Tuning a helical minibinder against a Spirosoma DUF4377 protein

The target is a DUF4377 domain-containing protein from an unclassified Spirosoma bacterium. Its site combines a face of beta strands, carrying both hydrophobic and polar side chains, with neighboring loops that present an isoleucine, an aspartate and a phenylalanine. The binder has 82 residues and meets this surface with two helices.

Target sequence: MERSVLLILLLIGVGVSCQKDNLPIPPSANPACFESNPVTHQAKSLKGMVGYRQDVAMYTVNYHLPGTIDSQWTGLVCNLPSDYQVVGKQVQFSGEYRSTLGNIKPLFGGEEIYYLYLSSIN

Starting binder sequence: SRLRLIRLLRRYLRRLRRRLRSYQRFMRETQRLIRQNQQQQQQQNQQKQQFLQRQYNFYRYWYNFYQDIYDYYDRQYRRALQ

The two are predicted to dock like this:
Amino acid sequence: MERSVLLILLLIGVGVSCQKDNLPIPPSANPACFESNPVTHQAKSLKGMVGYRQDVAMYTVNYHLPGTIDSQWTGLVCNLPSDYQVVGKQVQFSGEYRSTLGNIKPLFGGEEIYYLYLSSIN
Amino acid sequence: SRLRLIRLLRRYLRRLRRRLRSYQRFMRETQRLIRQNQQQQQQQNQQKQQFLQRQYNFYRYWYNFYQDIYDYYDRQYRRALQ
């Protein structure tokens, strides 16, 4: 019996596993917040949508920058409340963006990826 | 100038078309995973199916979002050609 595990989406979708590591529901609870990484931006009551990034196994909040044609910030969230761990949920959020130090590659042109620590979400 | 505007809008439309193609690719791959999961385990993990469907809808949302921006700049481009 084979467990299809490729929840990796993205172009590459990769992620084969053996047992119950096929993750339709991302693992919860312990993403690092990377608190020593440099702050890049502040979010003050921005509108975004909850997503999920398989390559790093983290929920995200995706935000299109108003006034640009295709700039999008993908915020990898370490402290997303469980009620918000639903891909596709539209949210209003505040928090602090930090650099990933170039360690995570964008999936498309115009994407910038940051760690995001939320101070509020609703 | 008009010519500069036309060149700018053409560049914008090219970038947006690439973004739209990316989301179409993501949607097609997710749909393939949905079908693969159904074929392999029919009585199976409904949570996995629900998650994949939400992932597909997430990409569809962003596809439609950038399609609207594309349509706006396509209208400006066509006007600039007149």

All structures and outcomes here come from computer prediction, and none has been measured at the bench. Each mutant alters the binder and is compared with the working design, the best one so far.

The first mutant is S22D/Y61F. Binder Ser22, on helix 1, grazes target Phe108, while binder Tyr61, on helix 2, rests on target Met49. The pair is computed to be favorable and becomes the working design. Asp22 sits more fully against Phe108, Phe61 keeps the methionine contact, and binder Tyr23 gains a hydrogen bond to target Gln72. A ring without a hydroxyl may better suit the nonpolar methionine, but either change could be responsible.

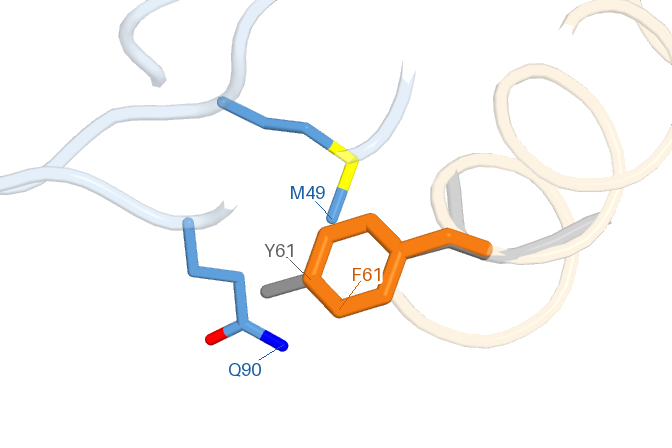
Y61F beside target Met49 and Gln90, with the old side chain gray, the new one orange and target residues blue. Dashes in these pictures mark polar contacts in a single prediction; the text counts only contacts that most of the models share.

L33A/N37F alters two helix 1 residues that have no lasting contact with the target. The result is a large predicted loss. Neither new side chain engages the target, and although binder Tyr23 and Trp62 add contacts with target Phe108 and Gln72, respectively, nothing at the interface explains the loss.

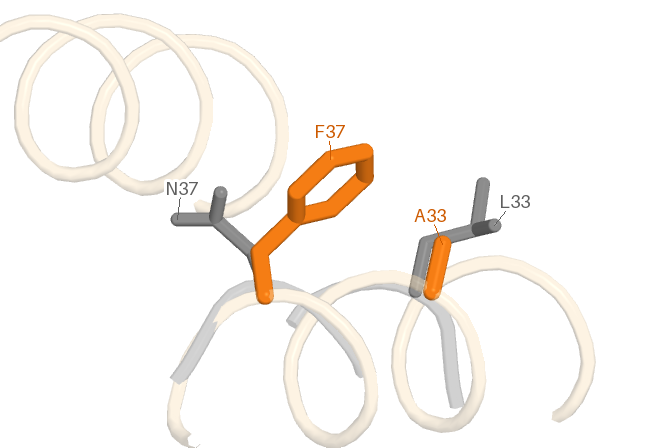
L33A/N37F, with no target residue near enough to draw.

N37F/D71N pairs the same phenylalanine with a change at binder Asp71, a helix 2 residue also free of the target. This is computed to be strongly unfavorable. The binder shifts, though neither new residue finds a partner. Suspicion falls on the shared N37F.

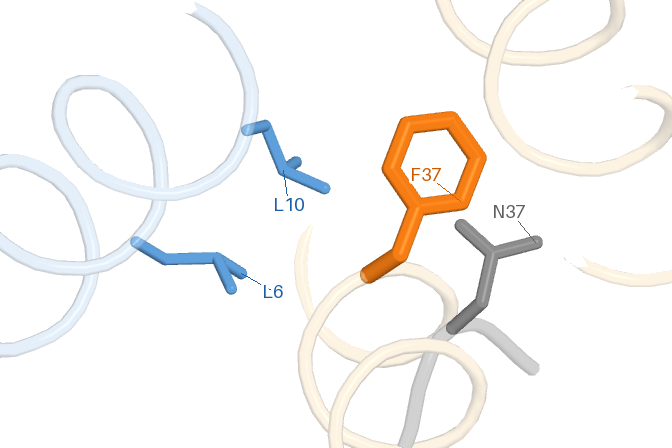
N37F with target Leu6 and Leu10.

In F58E/Y73F, binder Phe58 starts out covering target Met49, Val50, Gly51, Asn62 and Val87, and binder Tyr73 leans on target Ile69. The prediction is essentially unchanged, and the working design stays. Glu58 gives up Val50 and Gly51 but keeps Met49 and Val87, reaches target Gly88 and hydrogen-bonds to Asn62, while Phe73 retains its isoleucine contact. The new bond may offset the missing ring, even though binder Tyr66 loses its bond to target Gln72.

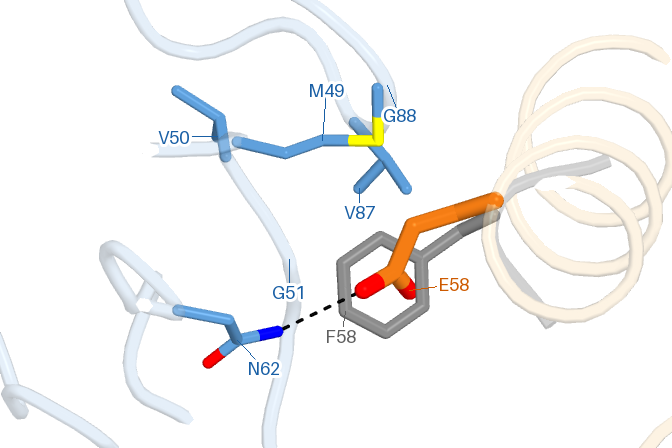
F58E among target Met49, Val50, Gly51, Asn62, Val87 and Gly88.

Y12L/I69K changes binder Tyr12, which lies against target Ile69, and the binder's own Ile69, which only brushes target His64 and Ile69. A large loss is predicted. Leu12 preserves the old contact, and Lys69 presses on both target residues. A charge partly buried beside a hydrophobic side chain may cost more than the closer fit returns, though the two changes are not separated.

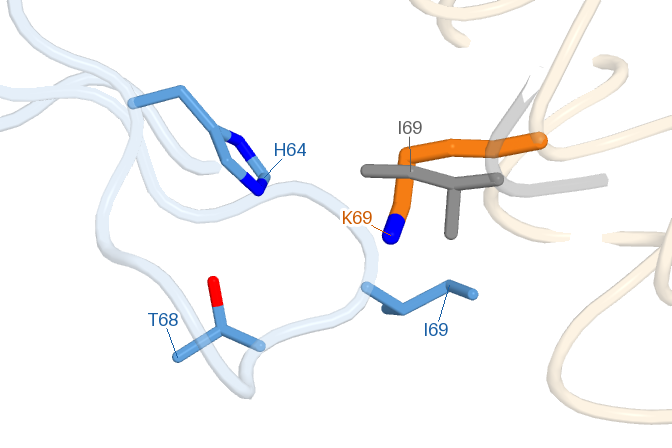
Binder I69K near target His64, Thr68 and Ile69.

F58L/I69Y revisits the binder's broadly engaged Phe58 and lightly engaged Ile69. It is computed to be highly unfavorable. The pose moves, and Leu58 holds only target Met49 and Val87, while Tyr69 contacts target Ile69 and hydrogen-bonds to target His64. Leucine lacks the contact with target Asn62 that both phenylalanine and glutamate make, and tyrosine may be too bulky for its place.

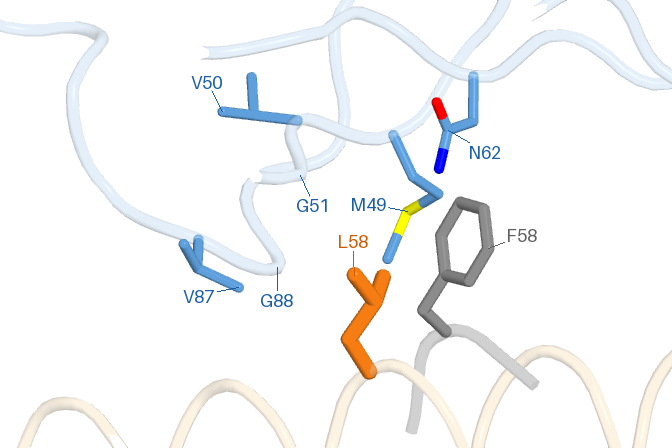
F58L among target Met49, Val50, Gly51, Asn62, Val87 and Gly88.

Next comes L16K/Q55Y. Binder Leu16 touches target Ile69, and binder Gln55 hydrogen-bonds to the backbone of target Tyr52. The predicted loss is large. In a shifted pose, Lys16 bonds to the backbone of target Ile69 and meets target Asp70, while Tyr55 keeps the Tyr52 bond and reaches target Val87. Binder Tyr23, however, loses its bond to target Gln72. The local additions may come at the expense of the overall fit.

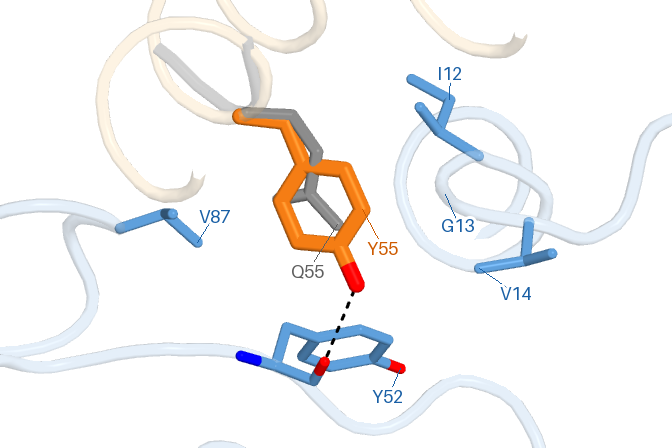
Q55Y with target Ile12, Gly13, Val14, Tyr52 and Val87, the old binder overlaid on the new pose.

N37F now appears alone, replacing an asparagine with no stable target partner. It is computed to be strongly unfavorable, which is enough to account for both earlier losses involving it. Phe37 makes no lasting contact either, so the cause is unclear, although an exposed hydrophobic ring may be a liability.

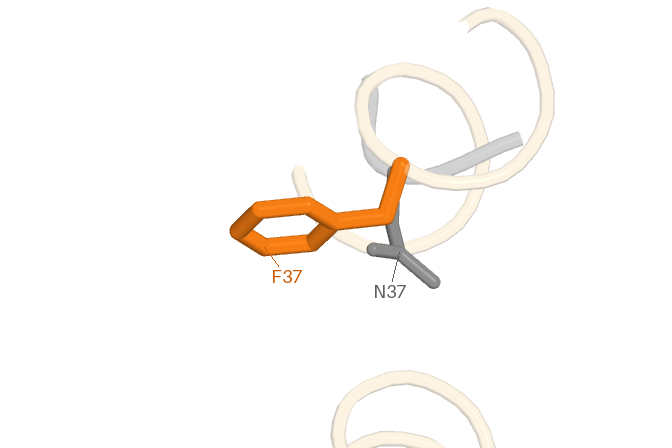
N37F, with the old binder overlaid on the new pose and no target residue in range.

R15Y/F65T replaces binder Arg15, which lies on target Ile69 and forms a salt bridge with target Asp70, and binder Phe65, which rests on target His64. The outcome is a large predicted loss. The binder can no longer be placed reliably, so its new contacts are unknown. Removing a charge pair from one helix and a ring from the other plausibly loosens both.

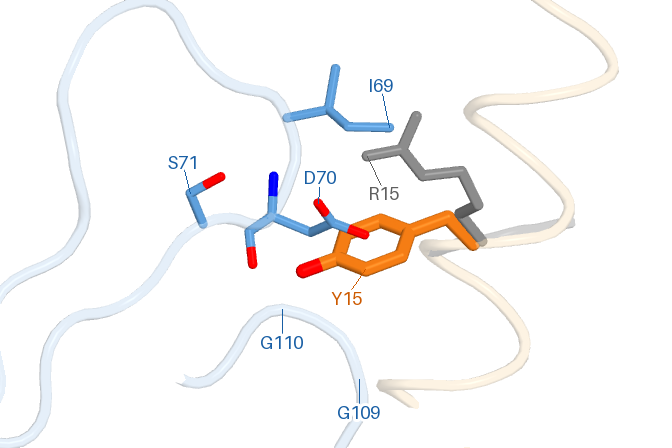
R15Y laid onto the earlier design's pose, with target Ile69, Asp70, Ser71, Gly109 and Gly110.

R25G/F65Y changes binder Arg25, which skims target Leu107, along with the ring facing target His64. This is computed to be very unfavorable. Gly25 has no lasting contact, while Tyr65 stays on the histidine. Glycine may destabilize helix 1, or the added hydroxyl may be poorly accommodated.

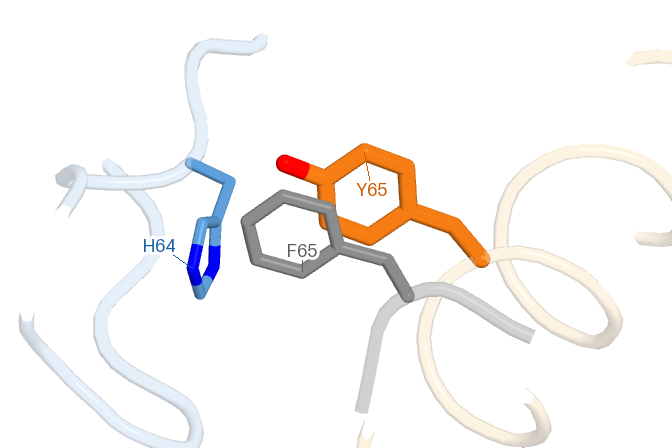
F65Y beside target His64.

L33A by itself shortens a leucine that makes no regular contact with the target. The prediction is neutral, and the change is not kept. Ala33 is equally uninvolved, suggesting that the larger side chain is dispensable.

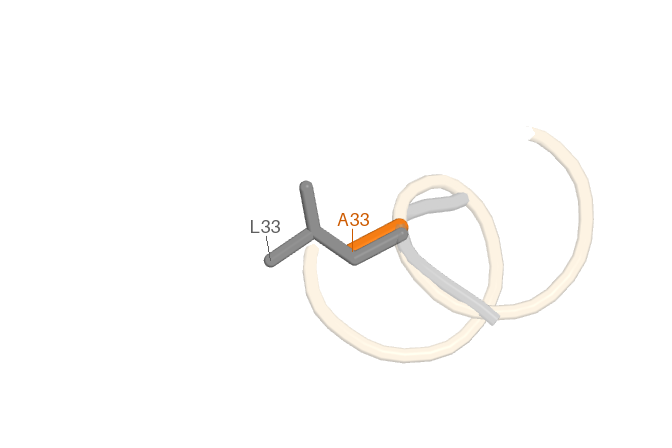
L33A, with no target residue close enough to show.

R15L/Y23L removes the binder's salt bridge to target Asp70 and Tyr23's hydrogen bond to target Gln72. A large predicted loss follows. Leu15 still touches target Ile69, but Leu23 has no partner, and binder Asp22 and Phe26 leave the target's Phe108 loop. The shifted binder instead meets target Ile12 through its Leu33 and Leu52. The lost polar interactions may have helped keep helix 1 in register.

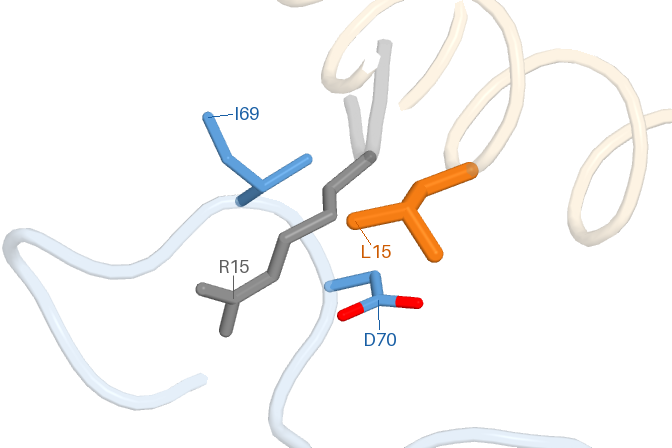
R15L beside target Ile69 and Asp70.

Y72F takes the hydroxyl from a helix 2 tyrosine with no persistent target contact. It is computed to be favorable and joins the working design. Phe72 also stays off the target. Binder Trp62 gains contact with target Gln72, but it does so in several unfavorable mutants too, so the contacts leave this gain unexplained.

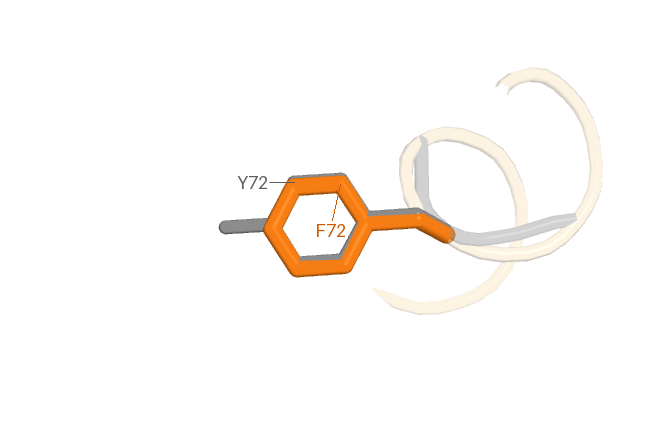
Y72F, with the old binder overlaid on the new pose and no target residue in range.

L33A/Q41N combines the alanine change with a shortening of binder Gln41, in the loop between the helices. Neither original residue holds the target. The result is a predicted gain, and both changes are carried forward. The new residues remain outside the interface, while the pose shifts and binder Trp62 leaves target Gln72. Since L33A was neutral earlier, an effect through the loop is plausible, but Q41N is not tested alone.

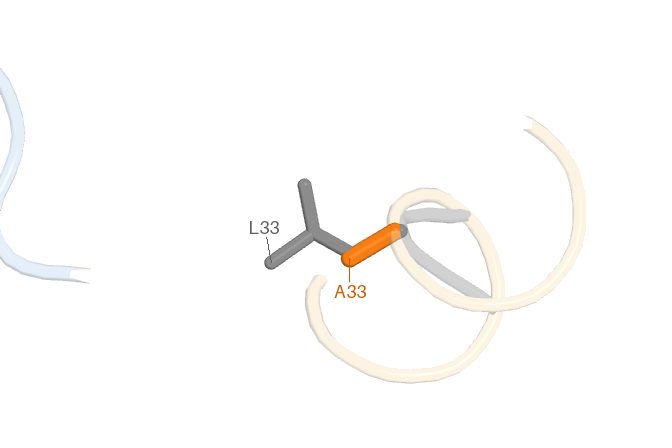
L33A, with the old binder overlaid on the new pose and no target residue near enough to draw.

R15K/K48R exchanges basic residues at binder Arg15, the partner of target Ile69 and Asp70, and binder Lys48, which at this stage has no firm contact. The prediction hardly moves, and the working design stands. Lys15 only grazes Asp70, and Arg48 brushes target Pro24. The salt bridge thus seems dispensable here, although a positive charge near the aspartate may still matter.

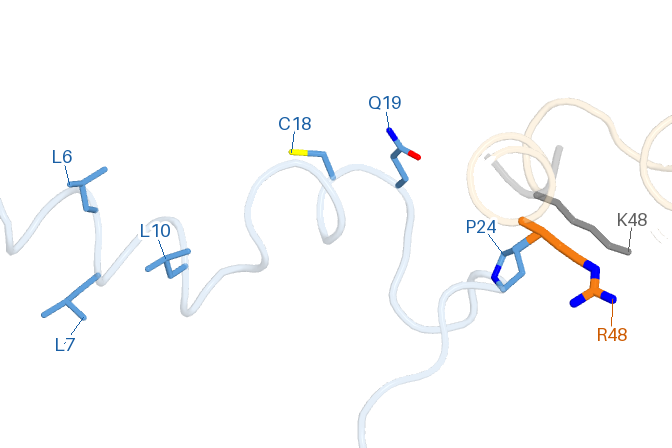
K48R with target Leu6, Leu7, Leu10, Cys18, Gln19 and Pro24.

In L16M/R54F, binder Leu16 now just skims target Ile69 and Asp70, and binder Arg54 lies across target Val86 and Val87. The pair is computed to be neutral and is set aside. Met16 settles on the isoleucine, and Phe54 covers both valines. Arginine's hydrocarbon stem probably serves this patch about as well as a ring.

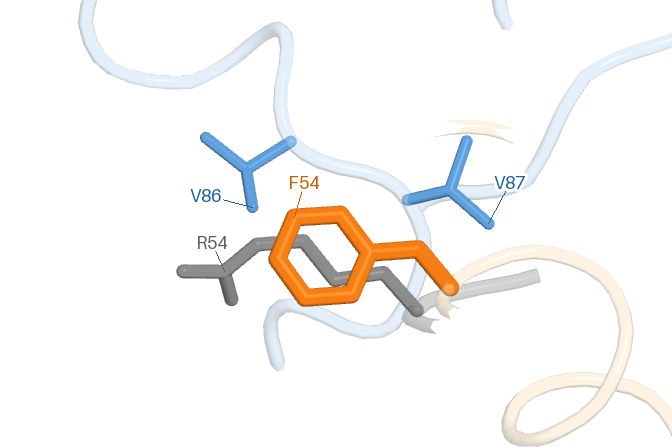
R54F beside target Val86 and Val87.

Y12I/K48Y changes the binder tyrosine lying on target Ile69 and the unengaged lysine. Neither gain nor loss is predicted, so neither change is kept. Ile12 maintains the contact, Tyr48 reaches target Leu23, and in the shifted pose binder Arg19 forms a salt bridge with target Asp70. Position 12 apparently need not be aromatic, which points toward the lysine as the problem in Y12L/I69K.

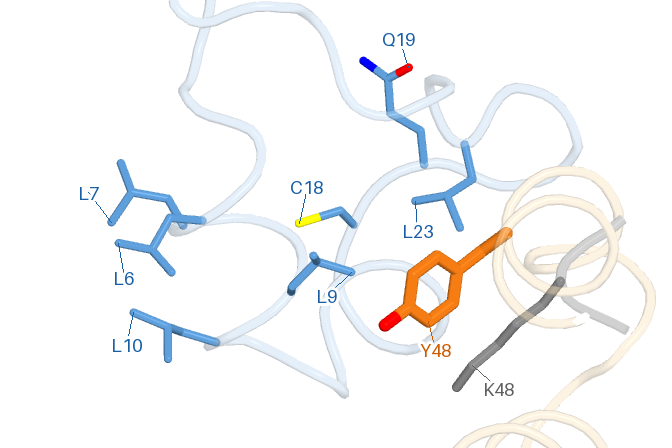
K48Y with target Leu6, Leu7, Leu9, Leu10, Cys18, Gln19 and Leu23.

D22S/I69L reverts binder Asp22, which rests on target Phe108, and reshapes binder Ile69, in light contact with target His64 and Ile69. The prediction stays level, and the working design is retained. Ser22 merely grazes Phe108, and Leu69 touches as lightly as isoleucine. This hints that Y61F supplied the first gain, though I69L could mask a cost of the reversion.

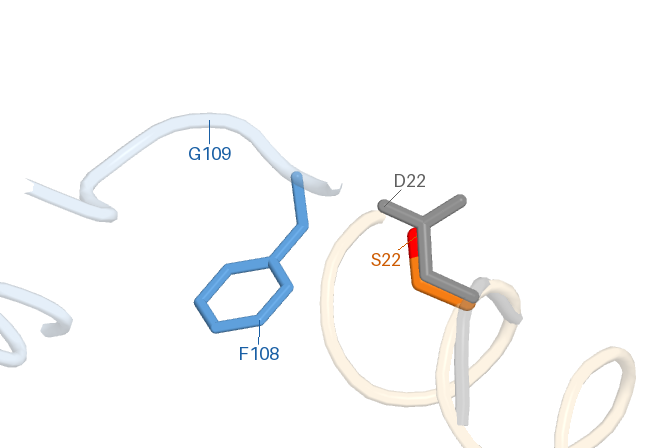
D22S beside target Phe108 and Gly109.

R19I replaces a binder arginine that hydrogen-bonds to the backbones of target Asp70 and Gly109 and lies against target Asp70 and Phe108. It is computed to be neutral and is not adopted. Ile19 keeps the packing without the bonds. As the pose shifts, binder Asp22 takes up a bond to the Gly109 backbone, which may compensate.

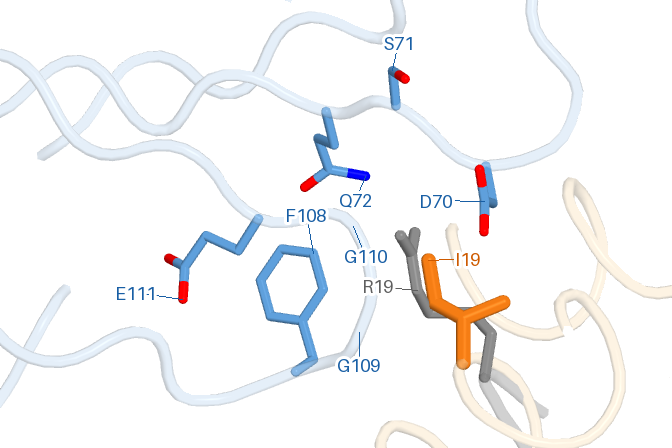
R19I among target Asp70, Ser71, Gln72, Phe108, Gly109, Gly110 and Glu111.

The best design overall carries S22D/L33A/Q41N/Y61F/Y72F. It shows a large predicted gain over the start, and its interface is modelled with confidence.

Final binder sequence: SRLRLIRLLRRYLRRLRRRLRDYQRFMRETQRAIRQNQQQNQQQNQQKQQFLQRQYNFYRFWYNFYQDIYDFYDRQYRRALQ

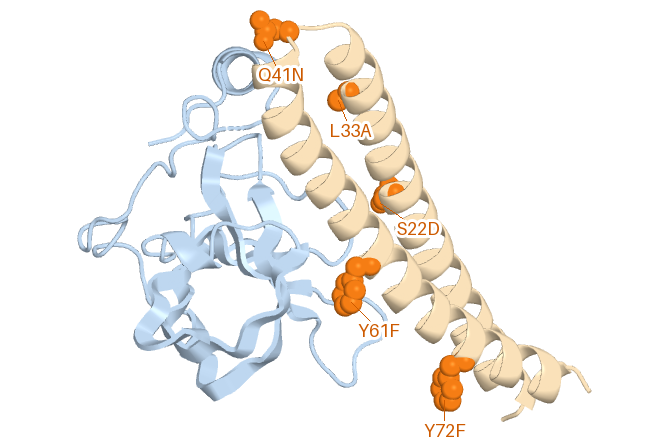
The final complex, with the target pale blue, the binder pale orange and side chains that differ from the start as orange spheres.

Against this target, the predictions favor an aromatic face on helix 2. Binder Phe51, Phe58 and Phe61 cover the surface around target Tyr52, Val87 and Met49, while binder Trp62, Phe65 and Tyr66 surround target His64. Hydrogen bonds link binder Gln55 to the target Tyr52 backbone, binder Tyr66 to target His64 and Gln72, and binder Tyr23 to the same glutamine. At the loops, binder Tyr12 and Tyr73 offer hydrophobic surface to target Ile69, a basic residue at binder position 15 faces target Asp70, and binder Arg19, Asp22 and Phe26 meet target Phe108.

Binder positions 12, 19, 54 and 58 accept some quite different side chains that preserve much of the packing, and binder position 69 appears best kept aliphatic. Away from the interface, the predictions favor the binder's Phe72 and its Ala33 and Asn41 together. They argue directly against Phe37 in the binder. On the weaker evidence of paired changes, they also discourage removing its positive charge at 15, replacing its Tyr23 or Phe65, and introducing Lys16, Gly25, Tyr55, Leu58, or lysine or tyrosine at 69.